# Fitting an antibody to an acidic patch on a VOC family protein

This site on a VOC family protein from Pseudomonadota mixes acidic side chains and glycine-containing loops with a few hydrophobic residues. Carboxylates and exposed backbone are comfortable in water, so an antibody that covers them has to make up for the water it displaces.

Target sequence: MRIQGIYAALAATDIAVAEEFYTKLFDRGPDDRPMENLIQWRNVAGANIQIFKDGENAGSSLCTIVVPDMADARASLQAVGLRLSGEREGSFGKIAKLNDPDGNQITLAEPPR

Starting antibody Fv: VH: QVQLVQSGAEVKKPGASVKVSCKASGYTFTGYIIHWVRQAPGQGLEWMGYIYPSSGSTSYHQNFKDRVTMTRDTSISTAYMELSRLRSDDTAVYYCARIVGEGMVRGPFGIWGQGTTVTVSS VL: DIVMSQSPSSLSASVGDRVTITCKSSQSLTLRFSGIAALAWYQQKPGKSPKLLIYWADTLQSGVPDRFSGSGSGTDFTLTISSLQPEDFATYYCQQSRLGYTFGQGTKLEIK

Every complex here is a computed model, and every binding outcome is a prediction drawn from such models. Antibody residues are marked heavy or light and numbered sequentially along each chain; all others belong to the target. Each variant is compared with the parent, the best design so far.

## 1. Heavy I33->Y and light L99->D

Heavy I33 grazes V17, while light L99 rests against G55 and E56. Suppose both mutations are present: is this a poorer binder?

Yes, it is predicted to be poorer, and no reliable pose emerges. An aspartate near E56 may be repelled, though either mutation could be responsible.

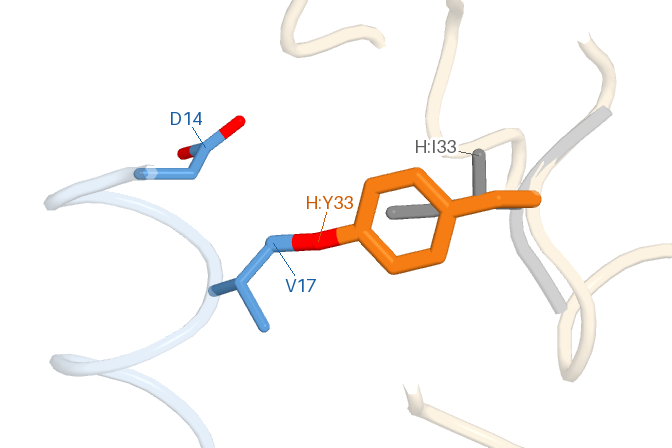
Heavy I33->Y near D14 and V17, with the old side chain gray, the new one orange and target residues blue. Dashes in these pictures mark polar contacts in a single prediction; the description keeps to bonds found in a majority of the models.

## 2. Heavy Y52->R

In CDR-H2, heavy Y52 lies against V17 and E20 and hydrogen-bonds to E20. What is the verdict on arginine?

Unfavourable: predicted binding goes down, and the pose is uncertain. Arginine complements the acid's charge but probably cannot replace a ring that offers both packing and a hydroxyl.

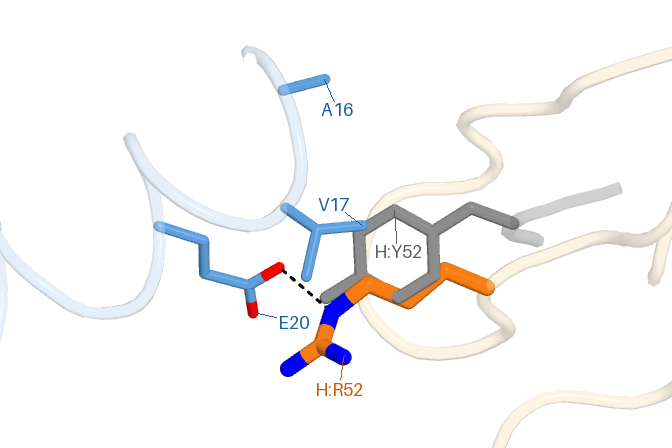
Heavy Y52->R beside A16, V17 and E20.

## 3. Light L31->G and light F33->L

In CDR-L1, light L31 touches G59, and light F33 covers S60 and L62. How does a variant that shrinks both compare with the parent?

Its predicted affinity falls short, with no dependable structure to explain why. Glycine may cost packing and loosen the loop.

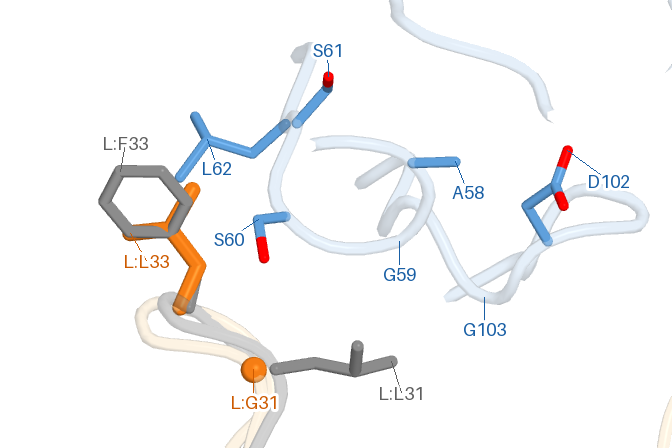
Light L31->G and light F33->L laid onto the parent's pose, near G59, S60 and L62.

## 4. Heavy I33->M and heavy M104->V

Heavy I33 skims V17, and heavy M104 in CDR-H3 meets D100 and P101. Does this variant retain less affinity?

Yes, it is predicted to retain less, and its placement is unclear. Valine may lack methionine's reach, but the two effects cannot be separated here.

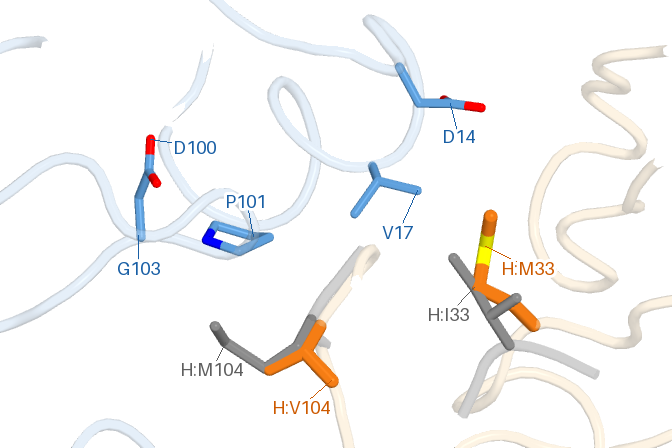
Heavy I33->M and heavy M104->V with D14, V17, D100 and P101.

## 5. Light F33->P

Would you expect proline, replacing the ring that lies on S60 and L62, to destabilise the complex?

Yes, destabilisation is predicted. The new contacts are unresolved, but proline restricts the backbone and removes its amide hydrogen, which may not suit this loop.

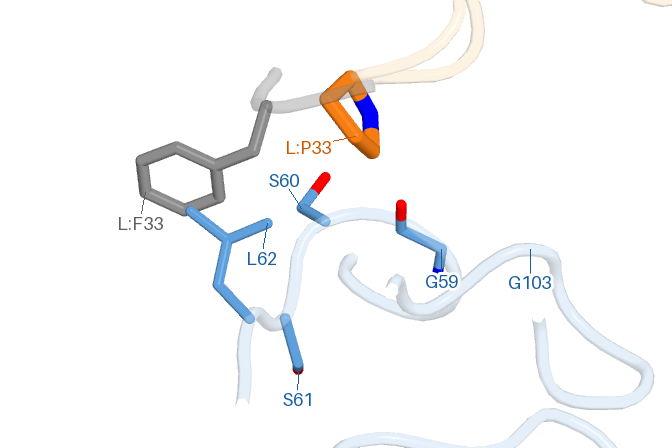
Light F33->P near G59, S60 and L62.

## 6. Light F33->N

Suppose asparagine takes that same place against S60 and L62. Does the antibody become a poorer binder?

Yes, the prediction is poorer, again without a trustworthy pose. A polar amide may be costly to bury beside L62.

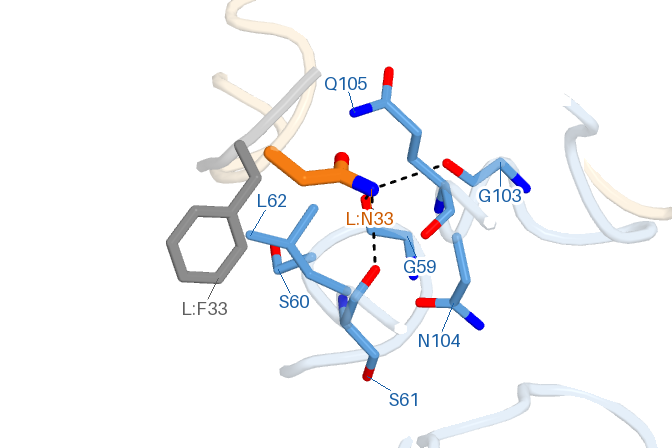
Light F33->N with S60, L62, N104 and Q105.

## 7. Heavy R106->K and light R32->K

Heavy R106 hydrogen-bonds to the backbone of A58, P101 and D102 and leans on D102. Light R32 only brushes S60. What verdict do the two lysines earn?

Favourable: predicted binding goes up, and this becomes the parent. Heavy K106 keeps the backbone bond to P101 and simply packs against A58 and D102. Light K32 settles onto S60, and heavy V105 gains contact with T13. The slimmer cations may fit more closely, though neither can take sole credit.

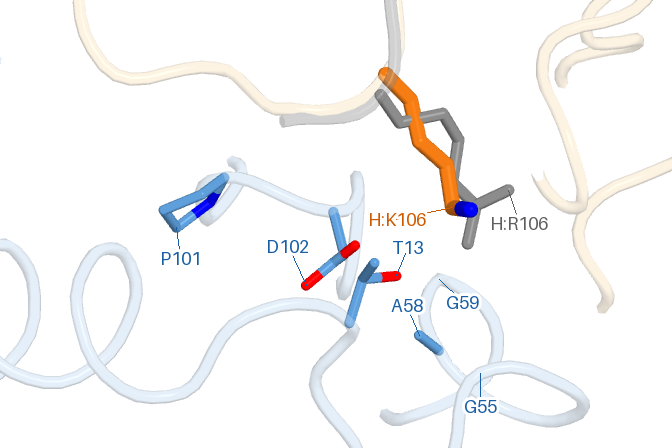
Heavy R106->K among A58, P101 and D102.

## 8. Heavy G103->Y

Heavy G103 scarcely reaches V17 and P101. How does a tyrosine variant compare in affinity?

It is predicted to outperform the parent and is carried forward. The tyrosine contacts E20, F21 and K24 and hydrogen-bonds to K24, apparently covering surface that glycine leaves bare. Elsewhere, heavy I33 closes on V17, heavy Y52 on A16, and light L31 on the target's G103.

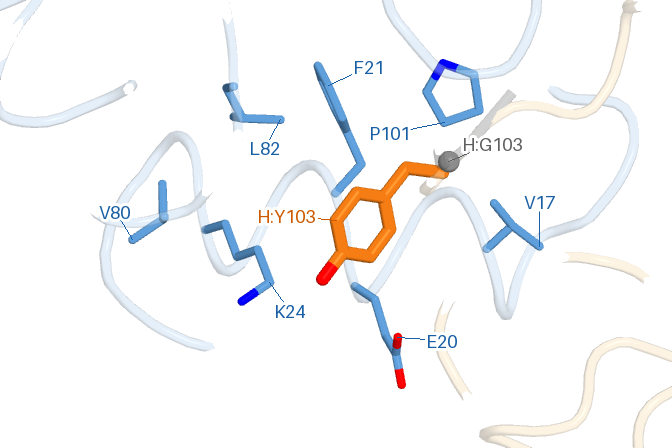
Heavy G103->Y with E20, F21, K24 and L82.

## 9. Heavy V105->I and heavy K106->R

Heavy V105 nestles among T13, V17 and P101, and heavy K106 touches A58 and D102. Both make backbone hydrogen bonds with P101. Does enlarging them leave less affinity?

Yes, less is predicted. Arginine regains its bonds to A58 and D102 but loses the one to P101. The new isoleucine misses T13, and heavy I33 comes off V17, suggesting that the bulkier pair shifts the fit.

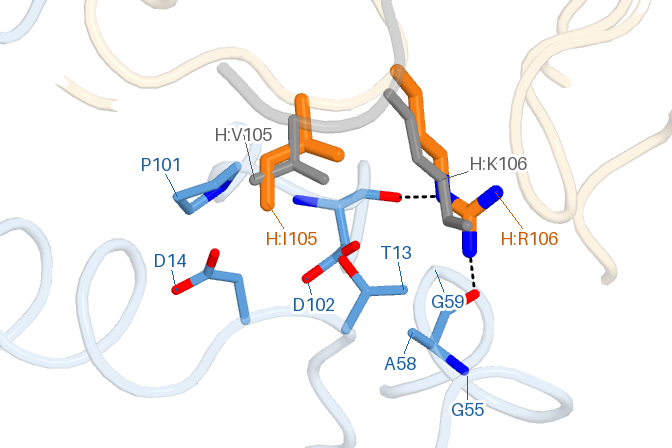
Heavy V105->I and heavy K106->R near T13, A58, P101 and D102.

## 10. Heavy V105->L

Would you expect leucine alone, in valine's place among T13, V17 and P101, to destabilise the complex?

Yes, and the predicted loss is large. No convincing pose results; perhaps the longer side chain crowds this spot in the current parent.

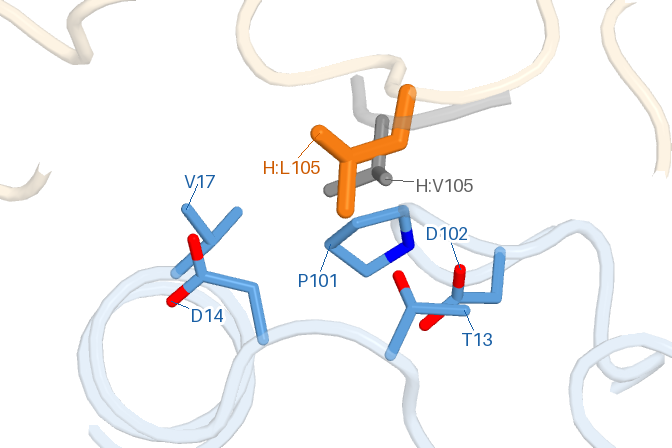
Heavy V105->L beside T13, V17 and P101.

## 11. Heavy I33->M

Heavy I33, in CDR-H1, now sits against V17. Suppose it alone becomes methionine: is the binder poorer?

Yes, it is predicted to be far poorer, with no settled pose. Every variant replacing this isoleucine has fared worse, suggesting that its compact, branched shape matters.

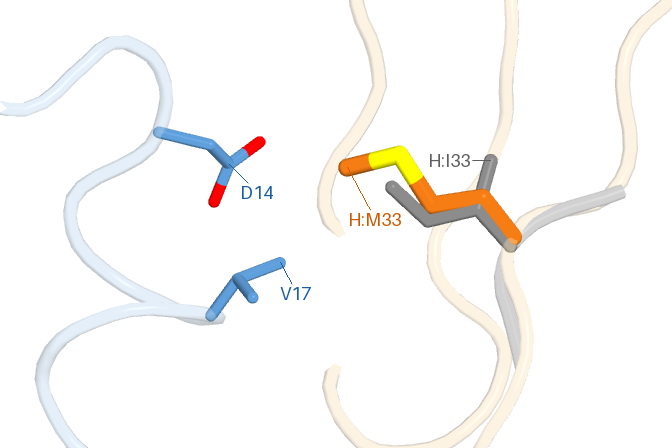
Heavy I33->M near D14 and V17.

## 12. Light K32->E

In this parent, light K32 makes only glancing contact with G59 and S60. What is the verdict on reversing its charge?

Strongly unfavourable: predicted binding drops steeply, and the pose is unreliable. Such faint contacts do not explain the loss, but repulsion from an acidic site could.

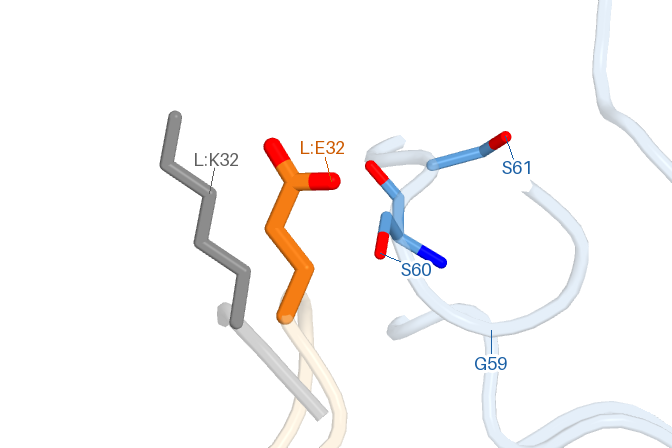
Light K32->E laid onto the parent's pose, near G59, S60 and S61.

## 13. Light F33->A

Light F33 still covers S60 and L62. How does trimming it to alanine compare with the parent?

The variant comes out ahead in predicted affinity and becomes the parent. Alanine keeps those contacts and adds N104 and Q105. Light A33 and light K32 both form backbone hydrogen bonds with G59, and the lysine packs against S60, although light L31 loses its contacts.

A small side chain probably lets the backbone approach in a way that leucine, proline and asparagine may not, although those were tried on an earlier parent.

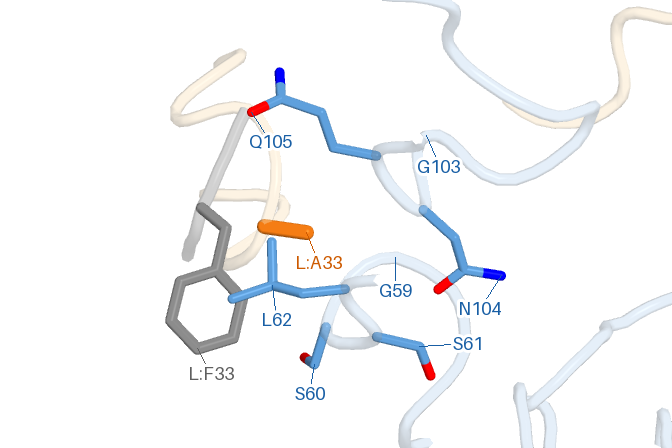
Light F33->A with G59, S60, L62, N104 and Q105.

## 14. Heavy V105->L

Heavy V105 remains against T13, V17 and P101. On this new parent, does the leucine variant retain less affinity?

Yes, it is predicted to retain less. Leucine holds V17 and P101 but loses T13, and heavy K106 leaves A58. A hydrogen bond from heavy S57 to D14 and a salt bridge from heavy K106 to D102 appear, but seemingly do not repay the lost packing.

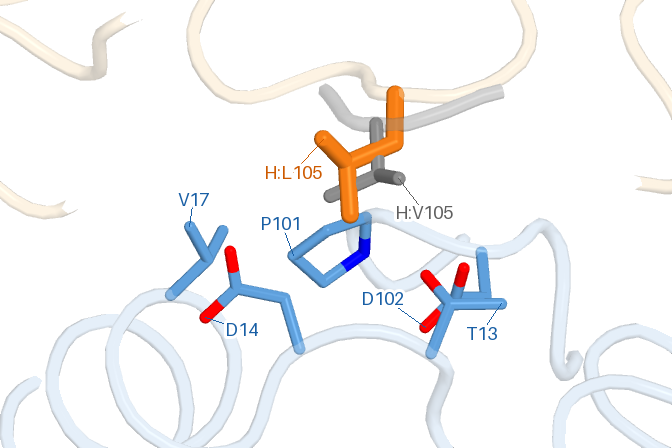
Heavy V105->L with T13, D14, V17, P101 and D102.

## 15. Light L99->R

In CDR-L3, light L99 lies along G55 and E56. Would you expect arginine to destabilise the complex?

Yes, the modelled complex is less stable. Arginine forms a salt bridge with E56 but gives up G55. Light R98 also loses its bond to the E56 backbone, and heavy Y103 loses contact with L82. The new charge pair is probably worth less than what it displaces.

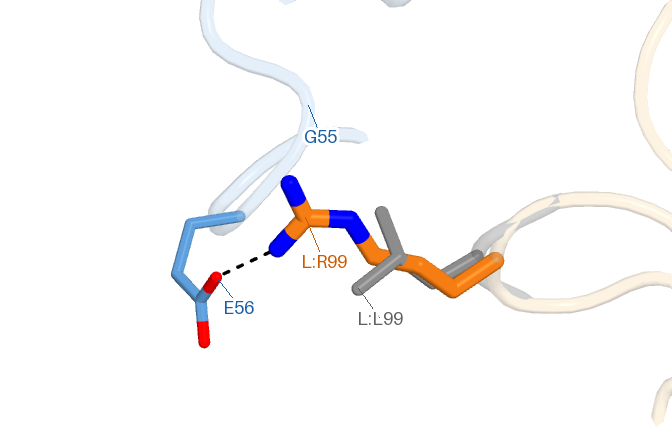
Light L99->R beside G55 and E56.

## 16. Heavy S55->V and heavy V105->L

Heavy S55 just grazes A16, while heavy V105 contacts T13, V17 and P101. Suppose both change: is this a poorer binder?

No, it is predicted to be better, and both mutations are kept. Heavy V55 packs against E20, and leucine again holds V17 and P101 without T13. Heavy K106 gains a salt bridge to D102, while heavy Y103 trades E20 and K24 for P101.

Since leucine alone sets this same parent back, heavy V55 likely supplies the gain, either directly or by helping the leucine fit.

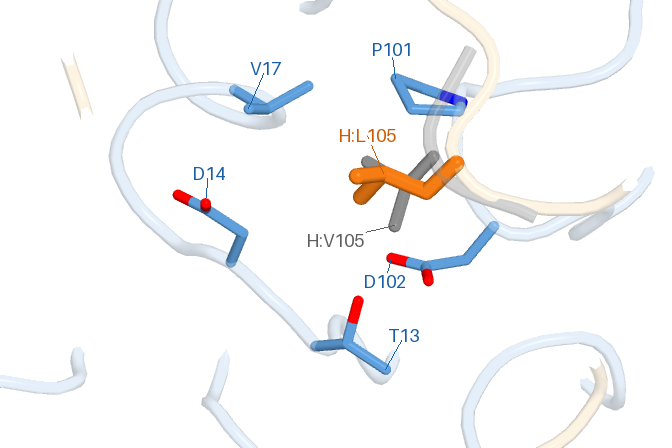
Heavy V105->L among T13, V17, P101 and D102.

## What this target wants

Variant 16 is the best overall, with far better predicted binding than the start. It carries heavy S55->V, G103->Y, V105->L and R106->K, plus light R32->K and F33->A.

Final sequence: VH: QVQLVQSGAEVKKPGASVKVSCKASGYTFTGYIIHWVRQAPGQGLEWMGYIYPSVGSTSYHQNFKDRVTMTRDTSISTAYMELSRLRSDDTAVYYCARIVGEYMLKGPFGIWGQGTTVTVSS VL: DIVMSQSPSSLSASVGDRVTITCKSSQSLTLKASGIAALAWYQQKPGKSPKLLIYWADTLQSGVPDRFSGSGSGTDFTLTISSLQPEDFATYYCQQSRLGYTFGQGTKLEIK

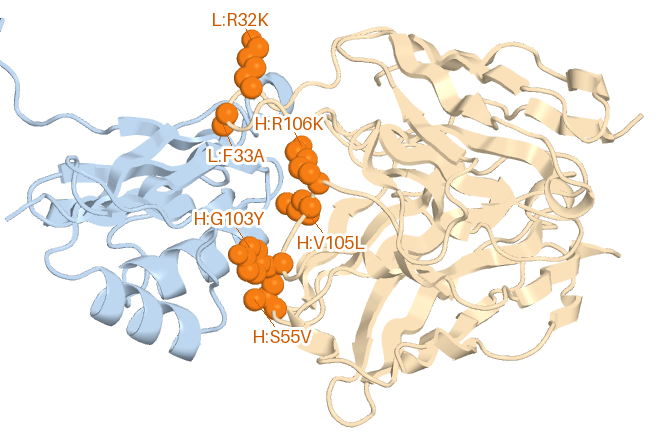
The final complex, with the target pale blue, the antibody pale orange and side chains that differ from the start as orange spheres.

On the heavy chain, the predictions favour hydroxyls facing the acids: heavy Y50 at D14, and heavy Y52 and S54 at E20, with heavy V55 packing alongside. Around P101 they favour aromatic heavy Y103 and hydrophobic heavy M104 and L105, followed by heavy K106 pairing with D102. The leucine comes out ahead only alongside heavy V55; otherwise valine is preferred there.

On the light chain, they favour lysine at 32 and alanine at 33, which bond to G59 through their backbones, while light R98 holds E56 and light L99 covers G55.

The predictions argue against an acid at light 32, proline or asparagine at light 33, and longer side chains at heavy 33. Acidic as the site is, they also discourage replacing well-packed residues such as heavy Y52 or light L99 with arginine.